# Reading the interface between a minibinder and FliS

The starting design is a 73-residue, three-helix minibinder set against the helices of the flagellar protein FliS from Alphaproteobacteria.

Target sequence: MTATASTVRATGLYRRLQNESRAAAADPVELVTMLYDELETAVGVLEAMVRQGQRISATEPAHRARAILIGLDVNLDHDKGGDVAAALSRVYRSMRRKLDDAVAANSADALAELLEGIQTISAAWRQLR

Starting binder: MSSSEKILELFRTYRLAQSELYDRLNDPLAKGPFKKKEKPIKAFAESPDDDDDFEEVLEIAVDIIKAFIELIK

Modelled complex:
Amino acid sequence: MTATASTVRATGLYRRLQNESRAAAADPVELVTMLYDELETAVGVLEAMVRQGQRISATEPAHRARAILIGLDVNLDHDKGGDVAAALSRVYRSMRRKLDDAVAANSADALAELLEGIQTISAAWRQLR
Amino acid sequence: MSSSEKILELFRTYRLAQSELYDRLNDPLAKGPFKKKEKPIKAFAESPDDDDDFEEVLEIAVDIIKAFIELIK
């Protein structure tokens, strides 16, 4: 089981790394934007679920949204990034608090507010192009 | 590929992408656009944690991203 799951994950990761290596050489903005797009999708799904009358605590999209925000934070390069990395870390912690509060409250309006914030950041990345 | 697998793979290269952006930020010849943002960003980075105004949080994030725009072209 564990060995089988590790083999499947390693195979998918290998294919993705080959594609990511080409992208990393060409466009770092695109890679970061892909993470923000995944975050936007997960939060959008959460909002839709709440508006359909569902509870969202402990759901896969809630775990995914939280995992993306944690990943954005813990993978910051503080040695090279200095104050910029520290500021981004605080941004991601603040967004994670907003997500956690919205999920605990099961609040579509709070999720919509967070989603608008994510979209604002994503639009800024798109202006880089 | 599942959304979880896609996200995990994105994070493996995220540090490399970040490193490229920071290399450009740290280039002495390219610092002009970011210089204007240095003090607000430092102040935000050093501020206490729990009183975040979400509009301020978003403004800082956008300021950082716009500075990267000027560096990348």

Binder helix 1 runs from target Glu38, across a hydrophobic patch around Leu35, to Lys80. Helix 2 covers target Val84 and Ala87, the following loop passes Arg90, and helix 3 lies along target Val91, Ile121 and Trp125. These structures are computed rather than measured, so every effect on binding is a prediction.

Each variant mutates the incumbent, the best binder so far, and its mutations are carried forward only if it takes that place.

## Helices 2 and 3 and their surroundings

K42Y+A45W alters helix 2, where Lys42 touches target Asp83 and Ala45 rests on target Ala86 and Ala87. With this pair, predicted affinity falls sharply. No reliable pose emerges. The rings may be too bulky for so close an approach, though neither is tested alone.

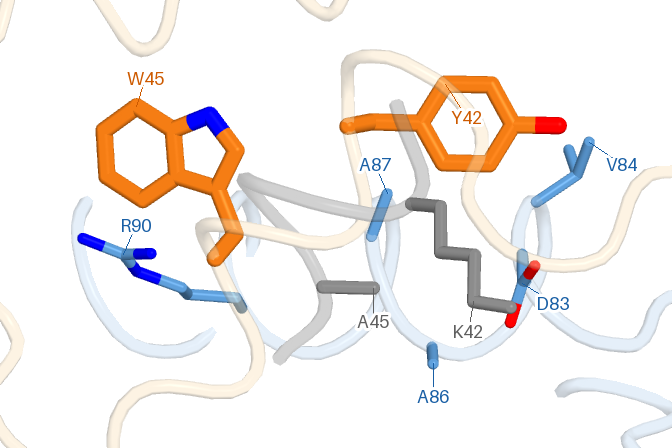
K42Y+A45W overlaid on the earlier pose near target Asp83, Ala86 and Ala87, with old side chains gray, new ones orange and target residues blue. The close-ups each come from a single predicted structure, whose polar contacts are dashed; the description keeps to bonds found in a majority of the models.

I65L changes a helix 3 residue lying against target Ile121, Ala124 and Trp125. The prediction is weaker binding than the incumbent's. Leucine keeps the same partners, but some helix 1 contacts disappear, suggesting that side-chain shape here affects how the whole binder sits.

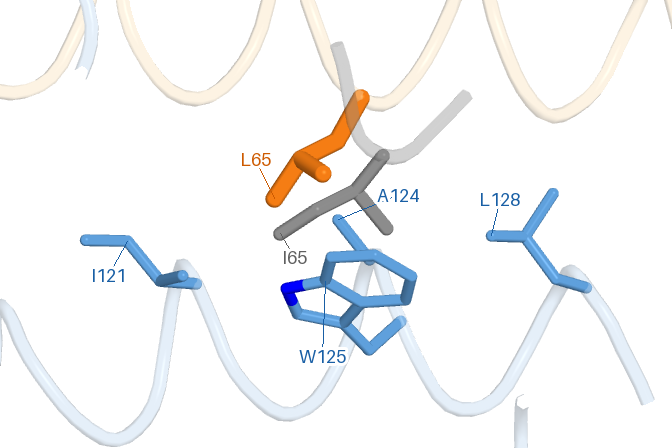
I65L beside target Ile121, Ala124 and Trp125.

F11S+F44W+D52W spans several patches: Phe11 contacts target Leu35, Ile68, Gly71 and Leu72, Phe44 covers target Ala87, Arg90 and Val91, and Asp52 forms a salt bridge with that arginine. The variant is predicted to be strongly affinity-reducing. Its placement is uncertain. Removing the Phe11 ring plausibly costs hydrophobic burial, but either tryptophan could contribute.

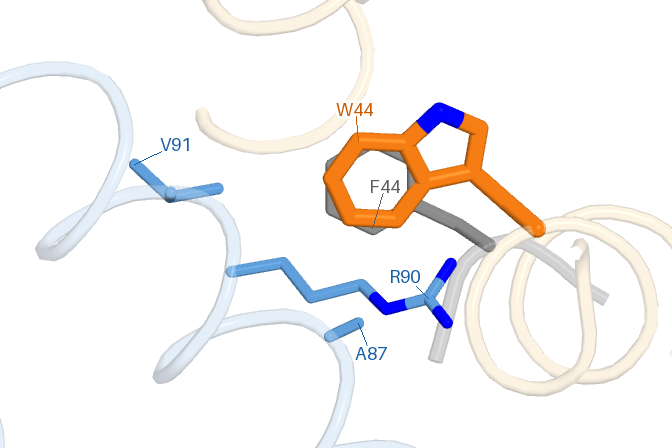
F44W with target Ala87, Arg90 and Val91.

A61Y enlarges a small residue facing target Val91 and Ile121. Modeling suggests that the binder loses affinity. The tyrosine adds hydrogen bonds to target Tyr36 and Tyr92, while helix 1 loses contacts with target Pro28, Leu31 and Val84. Making room for the ring may compromise the fit elsewhere.

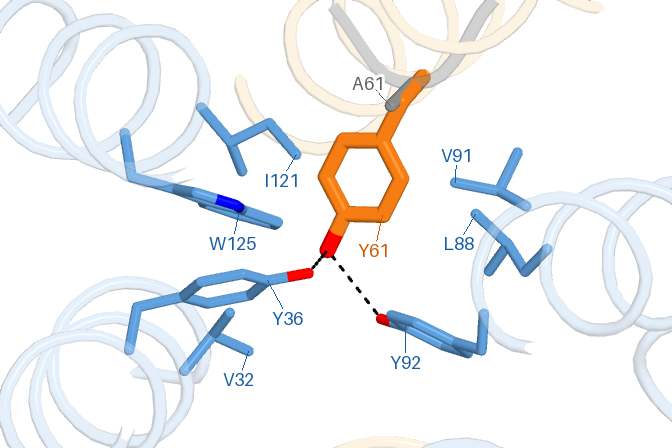
A61Y among target Tyr36, Val91, Tyr92 and Ile121.

F54H replaces the ring nestled against target Met95, Lys98 and Leu114. With histidine there, computed affinity drops steeply. The binder has no dependable pose. A smaller, more polar ring probably serves this largely hydrophobic patch poorly.

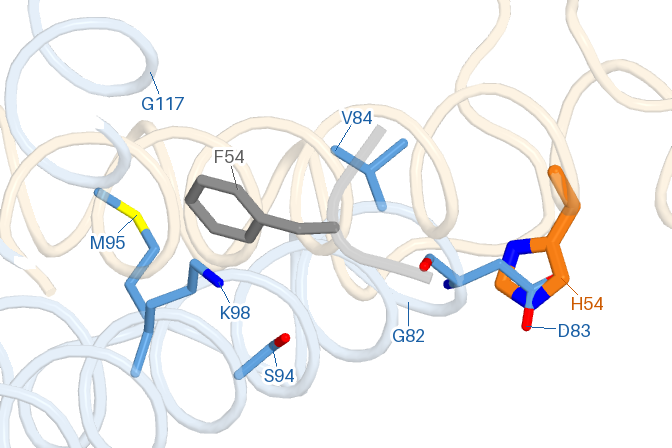
F54H overlaid on the earlier pose, with target Ser94, Met95 and Lys98.

A61L puts an aliphatic side chain in place of the alanine touching target Val91 and Ile121. Binding is predicted to weaken. Leucine finds no new partners, binder Phe68 leaves target Trp125, and binder Lys6 loses its salt bridge to target Glu38. Since tyrosine also fares worse, size is the likely problem.

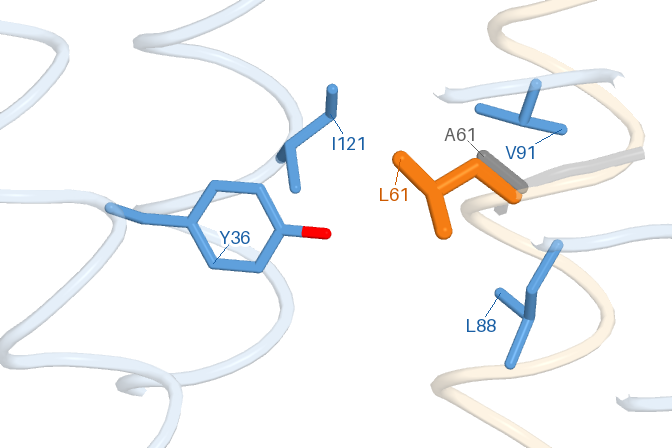
A61L beside target Val91 and Ile121.

## Helix 1 and the interface margins

Y22I removes a ring that spans target Asp77, Lys80, Gly81 and Val84. In the modeled complex, this is an affinity-reducing change. Isoleucine retains only Gly81 and Val84, and binder Gln18 loses its hydrogen bond to the backbone of target Asn75. The branched side chain apparently cannot stand in for tyrosine's ring and polar tip.

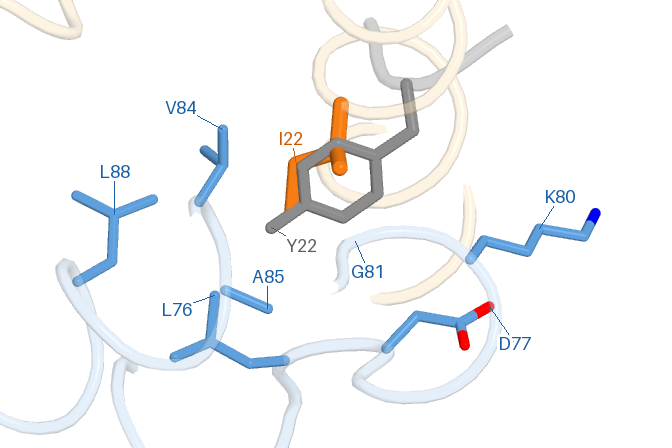
Y22I near target Asp77, Lys80, Gly81 and Val84.

L8F+D50G changes a helix 1 residue and a loop residue, neither in lasting contact with FliS. Modeling suggests that the binder keeps about the same affinity. Phe8 remains uninvolved, and Gly50 gains a backbone hydrogen bond with target Arg97 that seems to bring little net benefit. The incumbent stays.

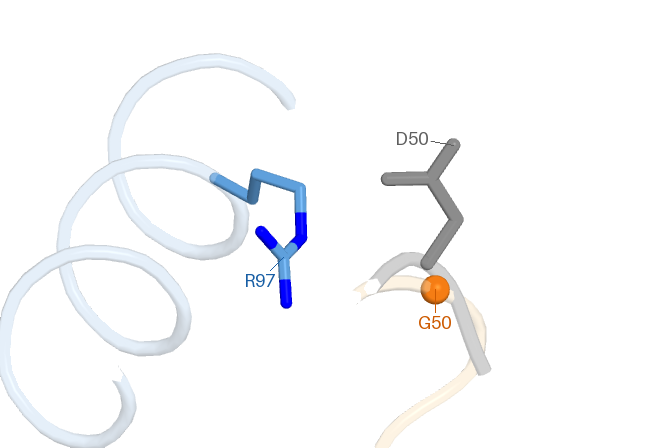
D50G beside target Arg97.

E20R+F44H+S47N alters Glu20, against target Pro28; Phe44, over target Ala87, Arg90 and Val91; and Ser47, which grazes that arginine. With these mutations, expected affinity falls a long way. No trustworthy pose remains to explain it, although a more polar ring at position 44 is one possible cause.

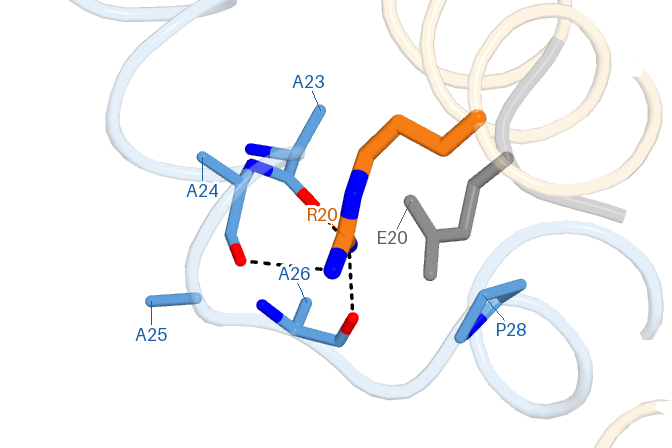
E20R near target Ala26 and Pro28.

F11P+R15K+Y22E replaces Phe11 in the target's Leu35 patch, Arg15 against target Asp77, and Tyr22 beside target Lys80. The prediction is weakened binding relative to the incumbent. The binder shifts: Pro11 meets target Leu31, Lys15 brushes target Asn75, and Glu22 keeps only target Gly81. Lost aromatic packing and proline's disruption of a helix could both matter.

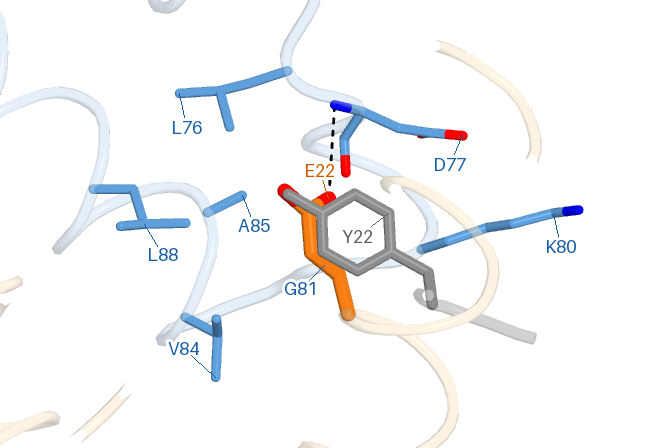
Y22E with target Asp77, Lys80 and Gly81.

## The binder's acidic loop and the surrounding helices

D52K reverses the charge of a loop residue that pairs with target Arg90 and hydrogen-bonds to target Ser94. The variant is predicted to be affinity-enhancing and becomes the incumbent. Lys52 itself hardly reaches Arg90. However, binder Ile41, Ile65 and Ile69 gain contacts with target Asp83, Leu88 and Trp125, respectively, and binder Glu46 no longer sits near the like-charged Asp83. Giving up the salt bridge may let the binder settle more favorably.

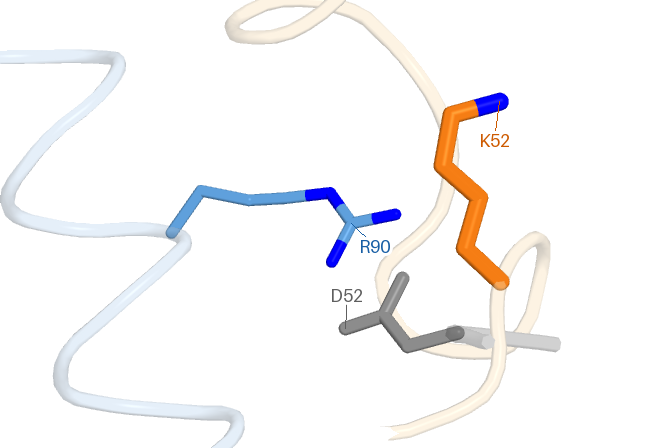
D52K near target Arg90, with the old binder overlaid on the new pose.

D51E+I65V lengthens Asp51, which skims target Arg90, and shortens Ile65, now against target Leu88, Ala124 and Trp125. Modeling suggests a loss of affinity. Glu51 has no stable partner, and Val65 falls short of Leu88. Together with I65L, this hints that isoleucine's shape matters, although the valine is not tested alone.

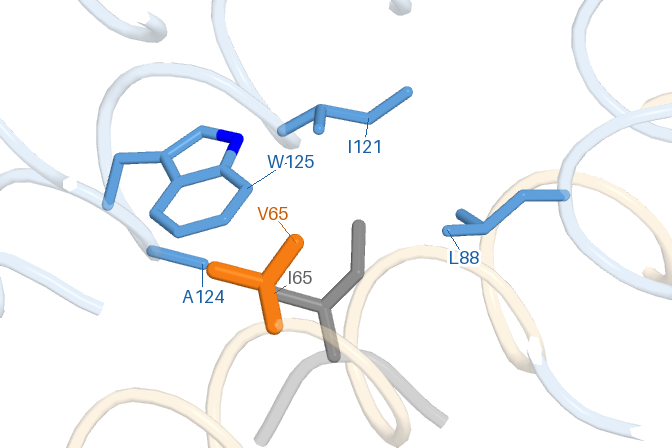
I65V among target Leu88, Ala124 and Trp125.

A61N+I64W changes Ala61, facing target Val91 and Ile121, and Ile64, only just touching target Ala87. With both, predicted affinity plunges. The binding arrangement is unresolved. Crowding would fit the other results at position 61, but burying a polar amide or adding tryptophan might also hurt.

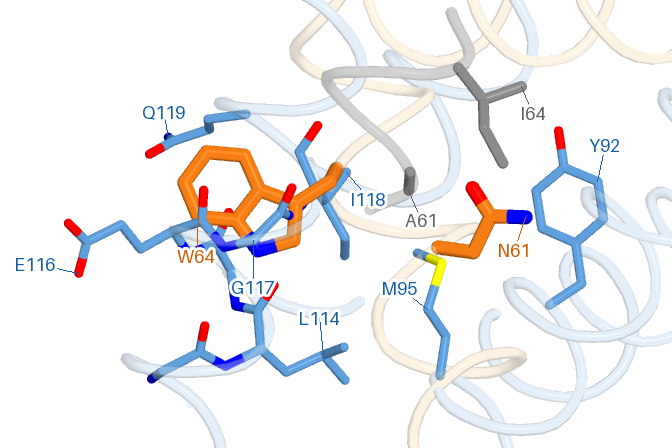
A61N+I64W overlaid on the earlier pose, with target Tyr92, Met95 and Gly117.

S47A removes the hydroxyl from a loop serine that, in this incumbent, hydrogen-bonds to target Arg90. Binding is computed to be weaker. Alanine makes only glancing contact, and binder Glu46 is again close to target Asp83. The serine's bond probably helps hold this region in place.

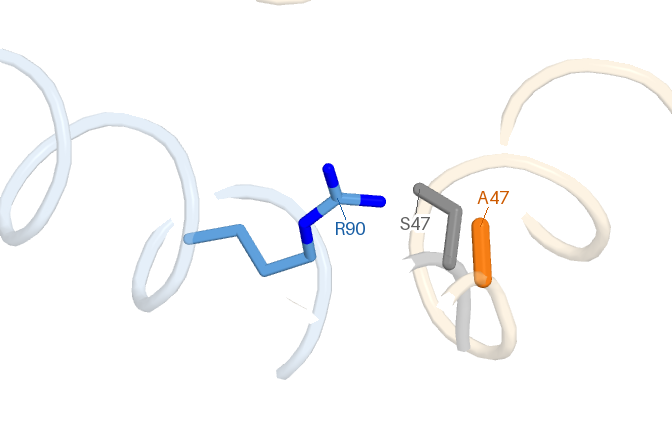
S47A beside target Arg90.

Q18H+A45D+D49E alters Gln18, which hydrogen-bonds to the target backbone at Asn75 and Asp77; Ala45, on target Ala86 and Ala87; and Asp49, salt-bridged to target Arg93. The combination is predicted to reduce affinity greatly. No convincing pose is found. Disturbed backbone bonds or a charge pressed against alanines could be responsible.

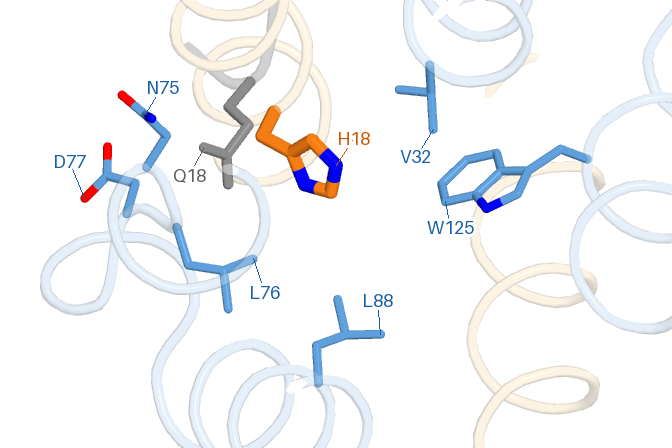
Q18H near target Asn75, Leu76 and Asp77.

R15K+A45I+A61L replaces Arg15, now hydrogen-bonded to target Asn75, and enlarges the alanines facing target Ala87 and Val91. Modeling suggests that the binder loses much of its affinity. Lys15 touches Asn75 without the bond, Ile45 additionally reaches target Asp83, and Leu61 keeps alanine's partners. Helix 3 loses the Leu88 and Trp125 contacts it gained with D52K, so the added bulk may be prying it from the target.

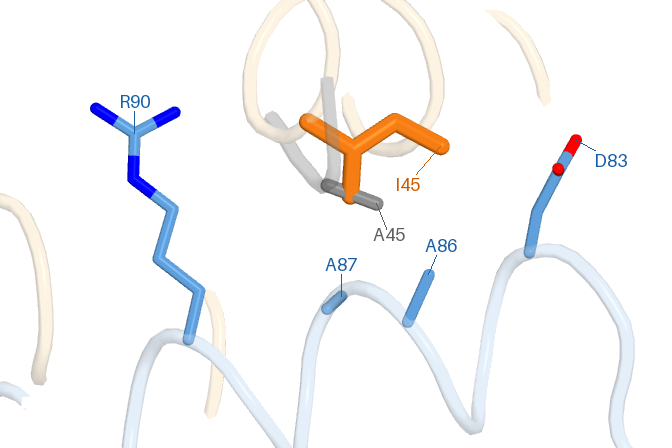
A45I beside target Asp83, Ala86 and Ala87.

## Along helix 1 and at the chain ends

I7L+Y14F changes Ile7, against target Glu38 and Ile68, and Tyr14, which contacts target Val32, Leu35 and Asn75 and hydrogen-bonds to the backbone of Leu72. With this pair, predicted affinity rises, and the variant becomes the incumbent. Leu7 keeps the same partners. Phe14 gives up the bond and lies against target Leu31, Val32 and Leu35. That nonpolar surface may prefer a plain ring, but either mutation could supply the gain.

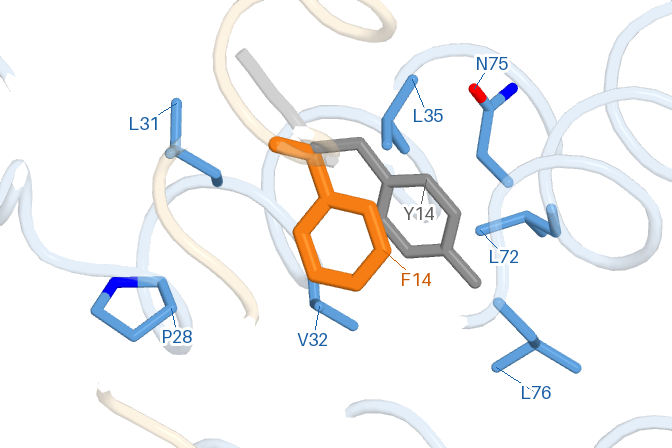
Y14F among target Leu31, Val32, Leu35 and Leu72.

S2L+D51E+I69V alters Ser2, which has no regular partner; Asp51, at the fringe of target Arg90; and Ile69, on target Val29 and Trp125. The prediction is improved binding, so all three mutations are carried forward. Leu2 rests on target Glu38 and forms backbone hydrogen bonds with it and Arg64, while binder Lys6 loses its salt bridge. Glu51 stays peripheral, and Val69 contacts target Trp125 and Gln127. A newly engaged N-terminus is a plausible explanation, though no variant isolates it.

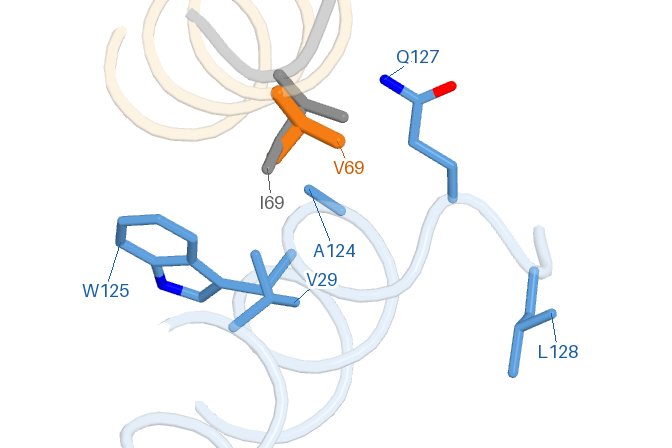
I69V near target Val29, Trp125 and Gln127.

Y22F removes the hydroxyl from the ring lying on target Asp77, Lys80 and Gly81. In the modeled complex, this change is strongly affinity-reducing. Phenylalanine keeps those partners and adds target Ala85, while binder Phe11, Phe14 and Gln18 lose contacts with target Asn75, Pro28 and Asp77, respectively. The hydroxyl may help seat helix 1, but it shows no hydrogen bond to FliS, and the contacts do not explain so large an effect.

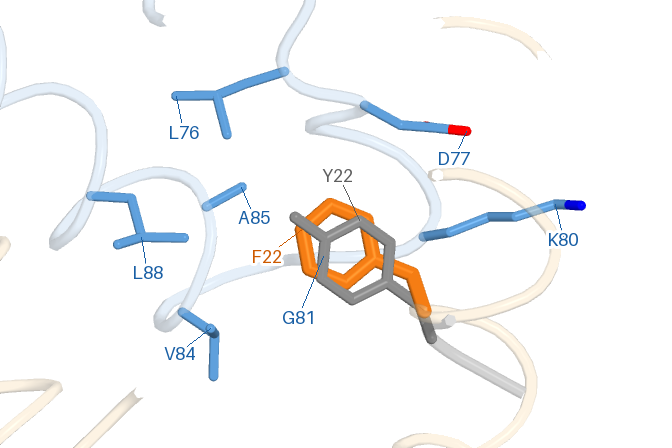
Y22F beside target Asp77, Lys80, Gly81 and Ala85.

## The interface as a whole

The best design carries S2L+I7L+Y14F+D51E+D52K+I69V. It is predicted to bind far better than the start, and its interface is modeled with confidence.

Final binder: MLSSEKLLELFRTFRLAQSELYDRLNDPLAKGPFKKKEKPIKAFAESPDDEKDFEEVLEIAVDIIKAFVELIK

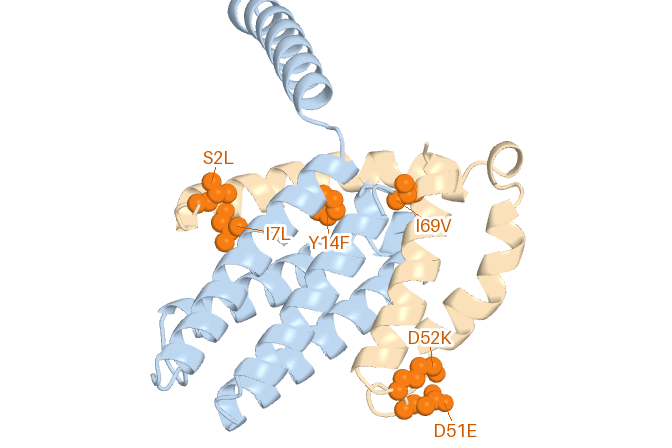
The final complex, with the target pale blue, the binder pale orange and side chains that differ from the start as orange spheres.

The predictions favor a binder that covers the hydrophobic patches of FliS with closely fitting side chains. The best design places phenylalanines at 11 and 14 around target Leu35, at 44 over target Ala87 and Val91, and at 54 against target Met95, though only Phe54 is tested alone. Binder position 22 favors tyrosine, hydroxyl included, and position 65 favors isoleucine. Position 61, and probably 45, should stay as small as alanine.

Among polar contacts, the predictions favor keeping binder Ser47 bonded to target Arg90 and, less certainly, binder Gln18 bonded to the target backbone. Position 52 does better with lysine than with a salt-bridging aspartate. They argue against adding bulk where helices meet closely, making the aromatic anchors polar, and accepting a new local contact at the expense of the fit along the rest of the interface.